Researcher: The target is a histidine phosphatase family protein from Intrasporangiaceae, and the binder is a 94-residue minibinder.

Target sequence: MSDLQCPATLLVARDGHAAFAHPGLLTDDGGWLTDVGATQMVVLADRLAADPSVRIAAVYTSPLARSVQSGRLVSETLGVPHEVVGGLEERSVGELVGQRVGHPVMAHVMHAWLTGDLSATVPGAEDGHQVVWRARQAMEAIADQHRGESVLVLAHRWIMAVVLPRLCHNVRDDLAVDHVVPHGVPARVRVDADGWVMDDWPGHPPPQGSKG

Starting binder sequence: GAEPAAAKILEMIKQAKTATPEEREALRKEIIKLFEKYGLAAAEKLAENEEFQKLMGGYAQAFQDMVPRQAKKGKKIKPEALVAVLVPDESDEQ

Co-folded model of the target and the binder:
Amino acid sequence: MSDLQCPATLLVARDGHAAFAHPGLLTDDGGWLTDVGATQMVVLADRLAADPSVRIAAVYTSPLARSVQSGRLVSETLGVPHEVVGGLEERSVGELVGQRVGHPVMAHVMHAWLTGDLSATVPGAEDGHQVVWRARQAMEAIADQHRGESVLVLAHRWIMAVVLPRLCHNVRDDLAVDHVVPHGVPARVRVDADGWVMDDWPGHPPPQGSKG
Amino acid sequence: GAEPAAAKILEMIKQAKTATPEEREALRKEIIKLFEKYGLAAAEKLAENEEFQKLMGGYAQAFQDMVPRQAKKGKKIKPEALVAVLVPDESDEQ
Repeated sequence: MSDLQCPATLLVARDGHAAFAHPGLLTDDGGWLTDVGATQMVVLADRLAADPSVRIAAVYTSPLARSVQSGRLVSETLGVPHEVVGGLEERSVGELVGQRVGHPVMAHVMHAWLTGDLSATVPGAEDGHQVVWRARQAMEAIADQHRGESVLVLAHRWIMAVVLPRLCHNVRDDLAVDHVVPHGVPARVRVDADGWVMDDWPGHPPPQGSKG
Repeated sequence: GAEPAAAKILEMIKQAKTATPEEREALRKEIIKLFEKYGLAAAEKLAENEEFQKLMGGYAQAFQDMVPRQAKKGKKIKPEALVAVLVPDESDEQ
């Protein structure tokens, strides 16, 4: 059938604004969707439902509580299945749990990943190679089940910023250095036998170019 | 009117980029007051502003996605949700 040769399309968006037990402190906790986050997810779902160029077949989320809550809200609004997928979890903070967001070591590591040094790490945390690998595996598995279809993937700031550019062959790996990742505004990526292509970064088409 | 309010909100967004957390919180409260007073009209003028779009990148798109919902009967977006897009908090820095 021709659908087996069609690209899979993933709309990848940051899940909704969340609250955490200790505001302002680094954490690996799942967090809880706030009222603002719920609004962001309903707005996202309404936009997808109103867009005649896209038909969402399913919603996939990381297993973090804020993502599961986000996915339930969107999937209920759209009337499609919601699936939880391992590998999409946000980067871990390791031994910096309980330090302030913006801690200079965490900031250094994240900047290093954005600019090409995936081996940088916080003690007790994954490095960038591990994060990219597990998220890529999750996205490949999703795509394999949705040839000729479009799905929504709700993920996290650093998954989108670090992994999506490296996944796609038509953009620079460091795309996110100069571009933010807002809640609930999808990137659009697609994959076929020739690999992954980014059609949209959140809020704009990606800068044209090849890797390297 | 709405246009001067949008211009004032834009200036506060610029101030927030170099502000301390305490200053950002004060700016959020002031922007909330402007949205409470001028509502949809101020939000529409801000969303259309070319400088705002350049400054905010993907956050401009997030804000623009909310403006039509603000206009709908029974589906008003609270000013806090609009402002959360414009001046992110420490939760967004995770």

What does the site look like?

Modeller: The target offers a helical face, including V36, T39, V43, D46 and R47, beside a loop carrying V180 to V185. Binder helices 5 and 6 lie there, while the binder's tail reaches toward target R14, H17 and F20. All structures and effects on binding here are computed rather than measured.

Researcher: With the starting design as the baseline, what does the binder replacement M66→Q do?

Modeller: Predicted binding is much weaker. M66, in helix 5, only grazes target T39, Q40 and V43, and the glutamine design has no reliable placement. A polar amide may suit this spot poorly, though such light contacts hardly explain so large a loss.

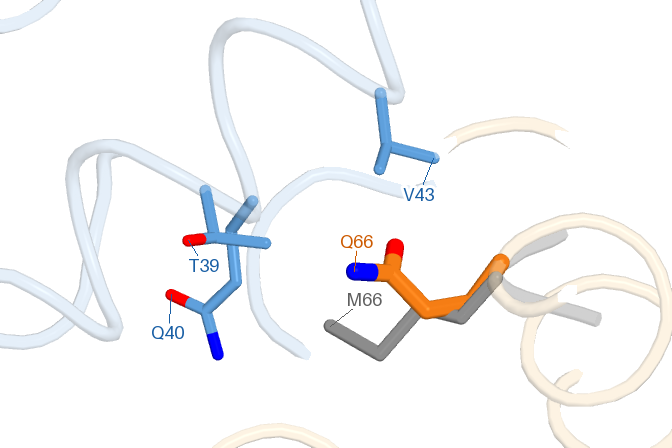
M66→Q overlaid on the baseline pose, with the old side chain gray, the new one orange and target T39, Q40 and V43 blue. Only one of the repeated predictions is pictured each time, with dashes for its possible hydrogen bonds; the text follows the consensus of the predictions, so the two can differ.

Researcher: And M66→I together with D92→Q?

Modeller: The modelled interface deteriorates sharply, leaving the binder's position uncertain. In the baseline, tail residue D92 hydrogen-bonds to target H183 and, through its backbone, to R14. Glutamine removes its charge, while isoleucine puts a branched side chain into helix 5. Either could be responsible.

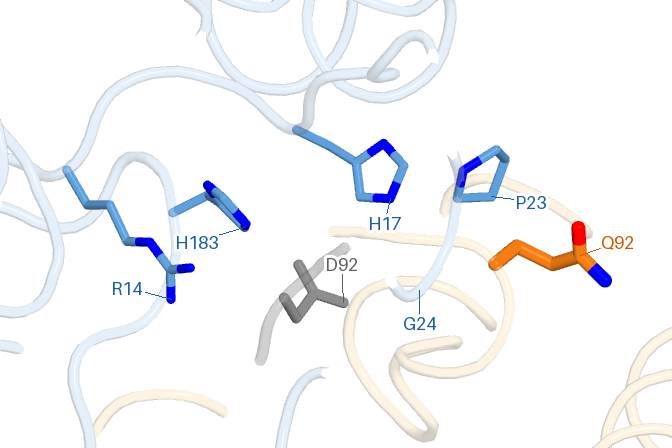
D92→Q overlaid on the baseline pose, near target R14, H17 and H183.

Researcher: What about D65→K?

Modeller: Predicted binding becomes far weaker. D65, in helix 5, rests against target R47 and forms a salt bridge with it. The lysine design has no dependable pose to inspect, but losing that bridge plausibly contributes.

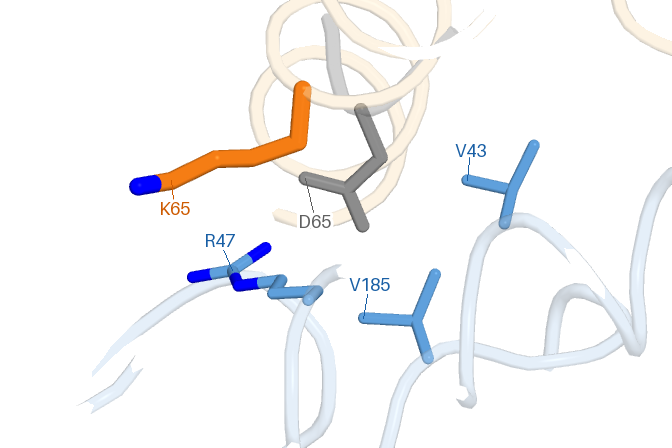
D65→K overlaid on the baseline pose, near target V43, R47 and V185.

Researcher: How does D65→Y fare?

Modeller: It gives weaker predicted binding. The ring lies against target L44, R47, V185 and P186, but this packing apparently cannot make up for leaving R47 without an acidic partner.

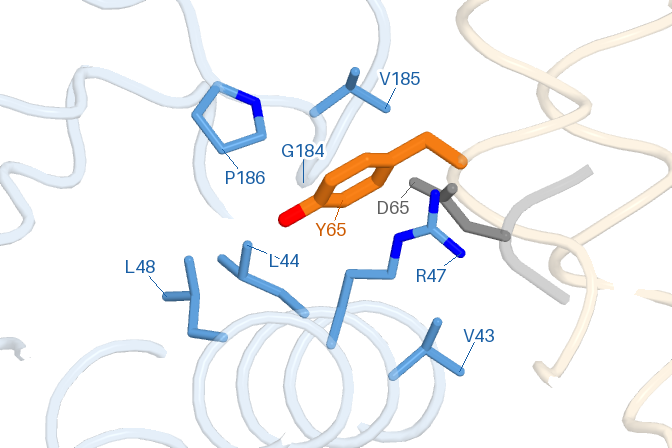
D65→Y among target L44, R47, V185 and P186.

Researcher: What happens with I77→P and D89→N?

Modeller: The modelled interface deteriorates greatly, with no trustworthy pose. Binder loop residue I77 normally touches target T39, and tail residue D89 both contacts and hydrogen-bonds to target H17. Proline restricts the backbone and asparagine removes a charge, but their effects cannot be separated here.

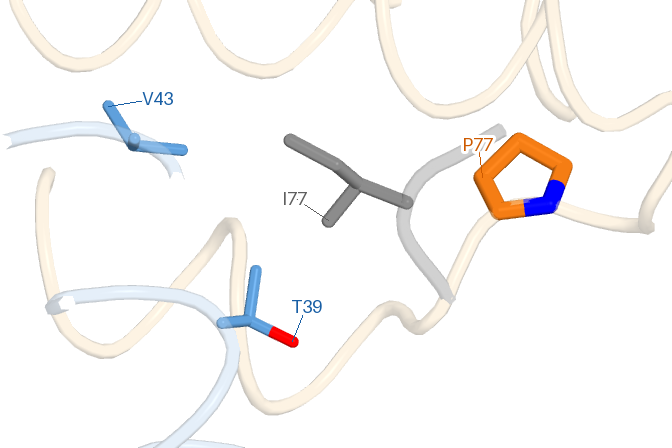
I77→P near target T39 and V43.

Researcher: And R69→Y with E93→F?

Modeller: Predicted binding is stronger, and this design becomes the baseline. In helix 5, R69 touches target V43 and pairs with D46; tyrosine trades that salt bridge for packing against V42, V43 and D46. In the tail, F93 keeps the backbone hydrogen bond to target R157 but loses the contact with V101. Binder E90 also loses its bridge to target R100. An aromatic ring seems suited to the two helical valines, though either replacement could supply the gain.

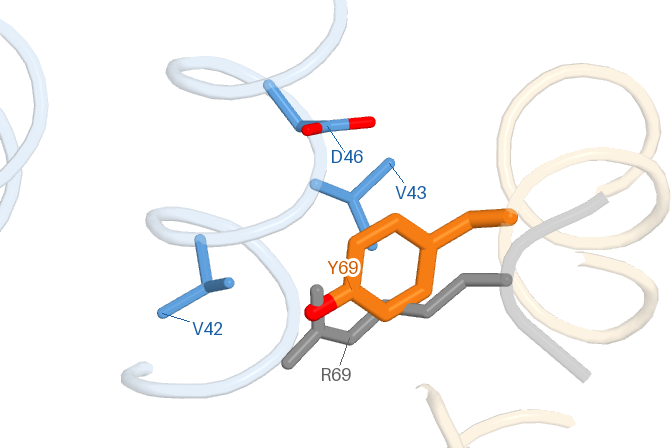
R69→Y beside target V42, V43 and D46.

Researcher: From there, what does D89→T do?

Modeller: The modelled interface deteriorates. Threonine keeps the hydrogen bond to target H17, but neither it nor binder S91 now packs against that ring. S91 gains a hydrogen bond to H17, and helix 5 adds contacts with target V181 and T39. Aspartate's shape or charge may matter more than those gains.

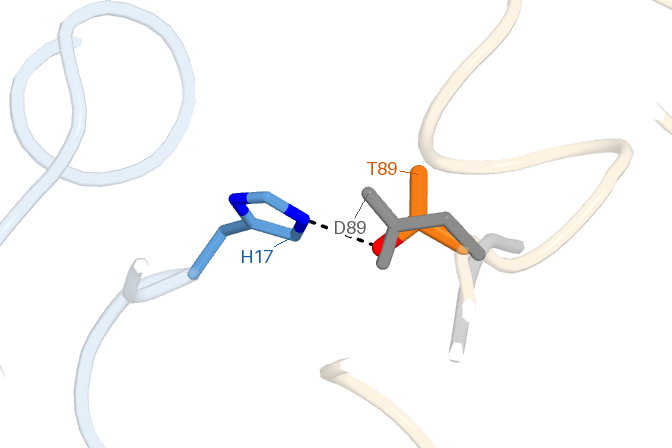
D89→T beside target H17.

Researcher: What about Q94→W, at the tip of the tail?

Modeller: Predicted binding is weaker. Q94 touches target F20, hydrogen-bonds to the backbones of L25 and T27, and uses its own backbone to bond with target R91 and W158. Tryptophan exchanges those bonds for a backbone bond to target R14 and packing across F20, L26, T27, V93 and V101. Binder E90 regains its bridge, but D89 and S91 lose interactions with target H17 and A18. The bulky ring probably disturbs the tail's polar network.

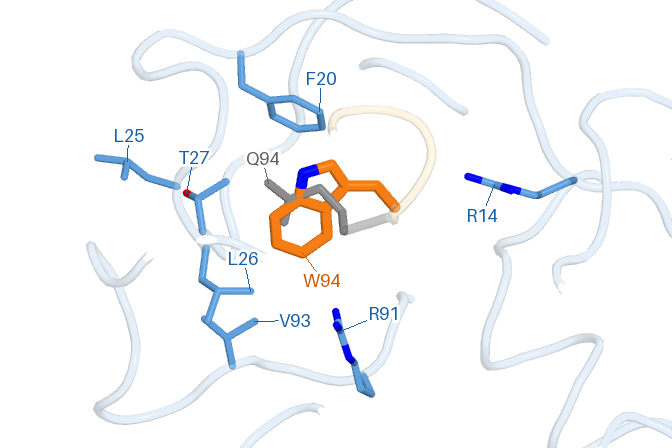
Q94→W among target R14, F20, L25, L26, T27 and R91.

Researcher: How do D65→R and A81→V fare together?

Modeller: Predicted binding is about the same, so the baseline stays. R65 contacts target R47 and V185, placing like charges close together. In helix 6, V81 keeps alanine's contact with target T39 and adds V36. Extra packing may offset the lost salt bridge, so a positive charge at binder position 65 is not always costly overall.

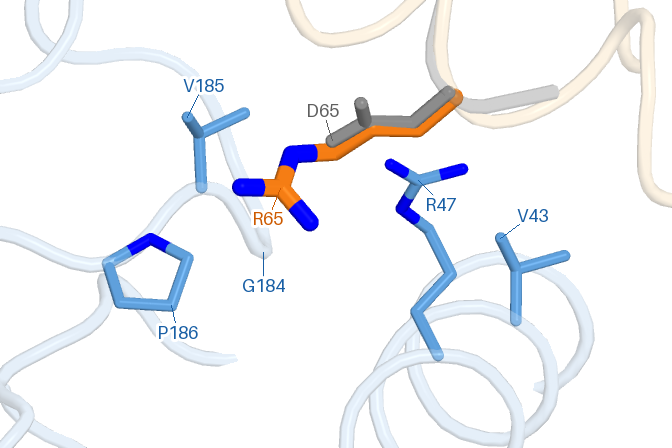
D65→R near target V43, R47 and V185.

Researcher: And M56→Q?

Modeller: The modelled interface deteriorates. Neither residue at this helix 4 position keeps a consistent contact with the target, so contacts do not explain it. Methionine might support the binder's own fold.

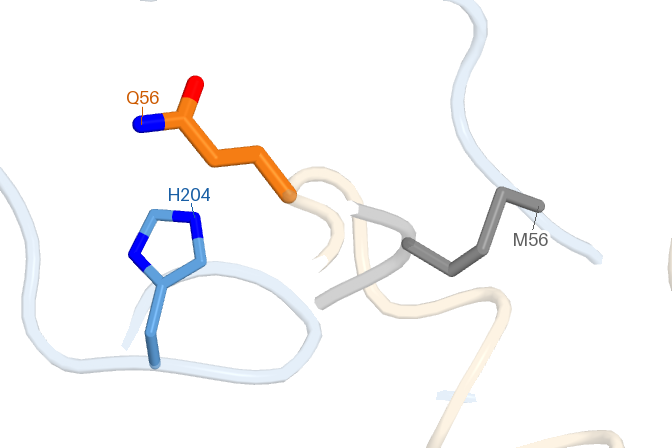
M56→Q with target H204, the old binder overlaid on the new pose.

Researcher: What does Y59→V change?

Modeller: Predicted binding holds roughly level, and the baseline keeps Y59. This helix 5 tyrosine covers target V180 and P182, whereas valine reaches only V180. Other contacts shift, including the return of binder E90's bridge to target R100, which may compensate.

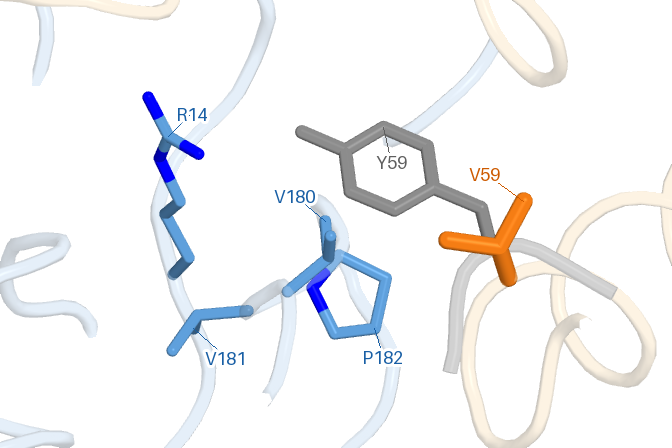
Y59→V beside target V180, V181 and P182.

Researcher: What about Y69→K?

Modeller: Weaker predicted binding follows. Tyrosine's contacts with target V42, V43 and D46 disappear, and lysine finds no lasting partner, even in the acidic D46. This suggests that the ring's packing is useful in itself.

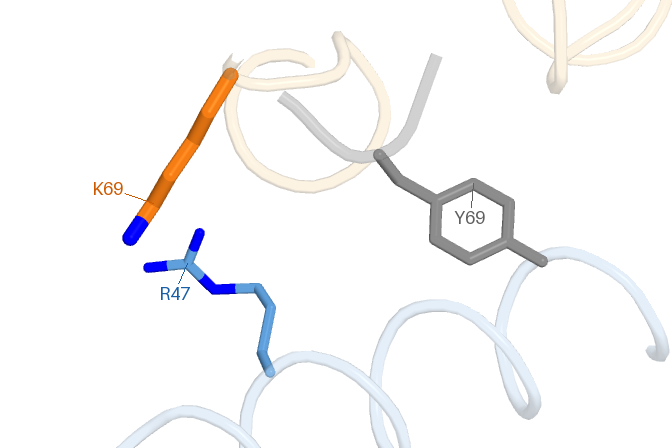
Y69→K with target R47, the old binder overlaid on the new pose.

Researcher: And P68→E?

Modeller: The modelled interface improves, making this design the baseline. P68, in helix 5, has no persistent target contact, while glutamate forms a salt bridge with target R47. Removing proline may also steady the helix.

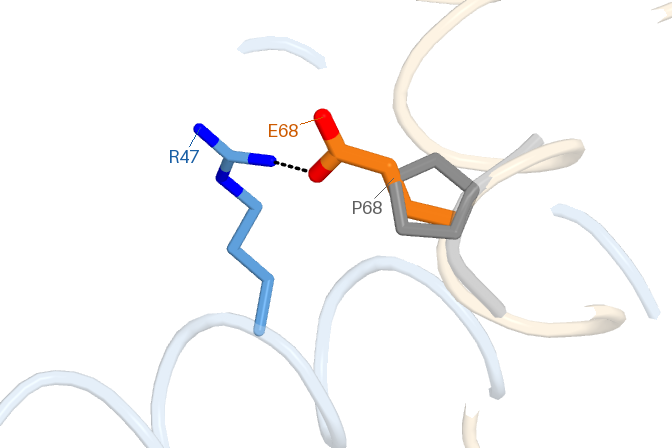
P68→E beside target R47.

Researcher: What does E68→Q do to that design?

Modeller: Predicted binding is essentially unchanged, and E68 stays. Glutamine gives up the salt bridge and only brushes target R47. The earlier gain may therefore owe more to replacing proline with a helix-friendly residue than to charge.

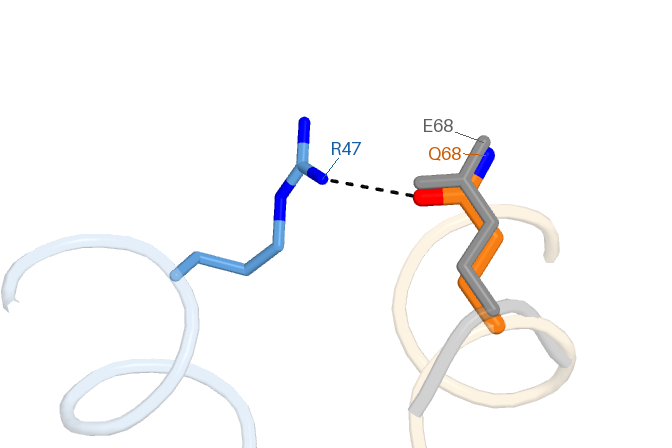
E68→Q beside target R47.

Researcher: How does D65→Y fare on this baseline?

Modeller: Here predicted binding is stronger, and the replacement is carried forward. Tyrosine trades aspartate's salt bridge for packing against target R47 and V185. Binder Q61 gains a hydrogen bond to the backbone of target G203, while binder Q94 gains contact with target V101 and loses its bond to T27. The same replacement hurts the starting design, but now E68 can pair with target R47, perhaps freeing position 65 for packing. That is an inference, since Y69 and F93 also differ between the backgrounds.

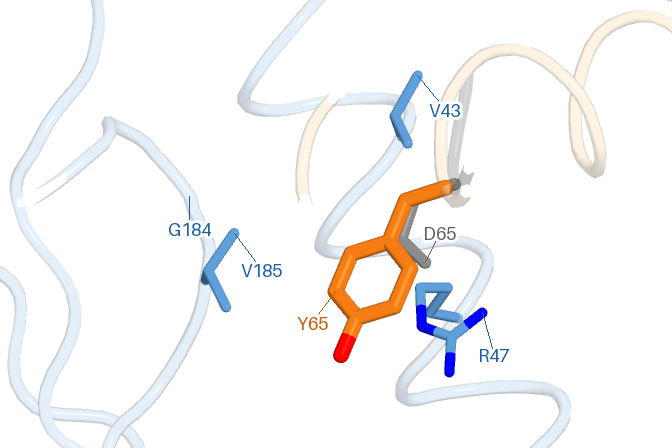
D65→Y near target V43, R47 and V185.

Researcher: And A62→W with K72→R?

Modeller: The modelled interface deteriorates severely. A62, in helix 5, lightly meets target P182, H183 and V185. Tryptophan presses against target Q40, V43, G184 and V185 and hydrogen-bonds to the H183 backbone, but binder Q61 and M66 lose their contacts with V185 and Q40, respectively. Binder loop position 72 bridges to target D46 with either side chain. Crowding by tryptophan seems the likelier cause, though no design isolates it.

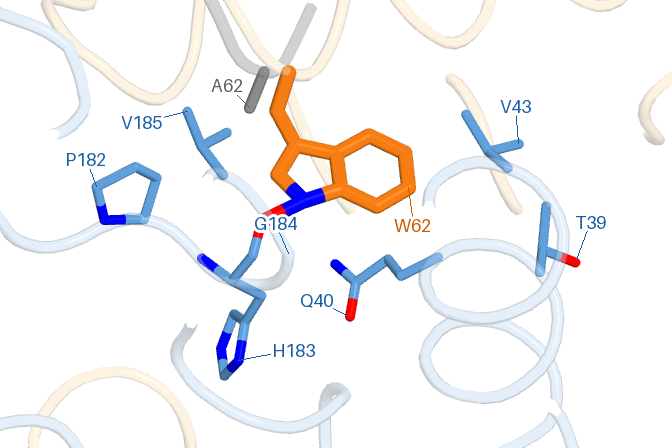
A62→W among target Q40, V43, H183, G184 and V185.

Researcher: Which design is best overall?

Modeller: The one carrying D65→Y, P68→E, R69→Y and E93→F. Its predicted binding is much stronger than the starting design's, and its interface is modelled with confidence.

Final binder sequence: GAEPAAAKILEMIKQAKTATPEEREALRKEIIKLFEKYGLAAAEKLAENEEFQKLMGGYAQAFQYMVEYQAKKGKKIKPEALVAVLVPDESDFQ

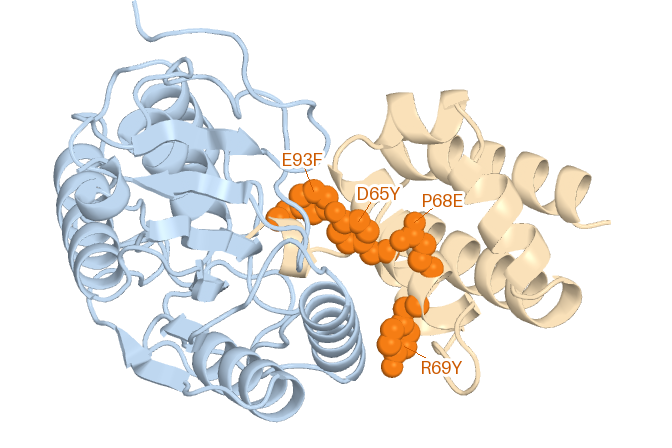
The final complex, with the target pale blue, the binder pale orange and side chains that differ from the start as orange spheres.

Researcher: What does this target want from a binder?

Modeller: The predictions favor aromatic packing along helix 5, flanked by charge pairs. Binder Y65 covers target R47 and V185, and Y69 covers V42, V43 and D46, while binder E68 and K72 pair with target R47 and D46. Y65 helps only in the background containing E68, Y69 and F93. In the backgrounds tried, binder position 68 also accepts glutamine, and 59 accepts valine.

In the tail, they favor polar side chains that preserve hydrogen bonds: binder D89 with target H17, S91 with the A18 backbone, D92 with H183 and Q94 with the L25 backbone. They also favor keeping methionine at binder positions 56 and 66. They disfavor glutamine at either, lysine at 65 or 69, threonine at 89 and tryptophan at 94. Bulk at 62 and proline at 77 also look risky, though each appears only alongside another replacement.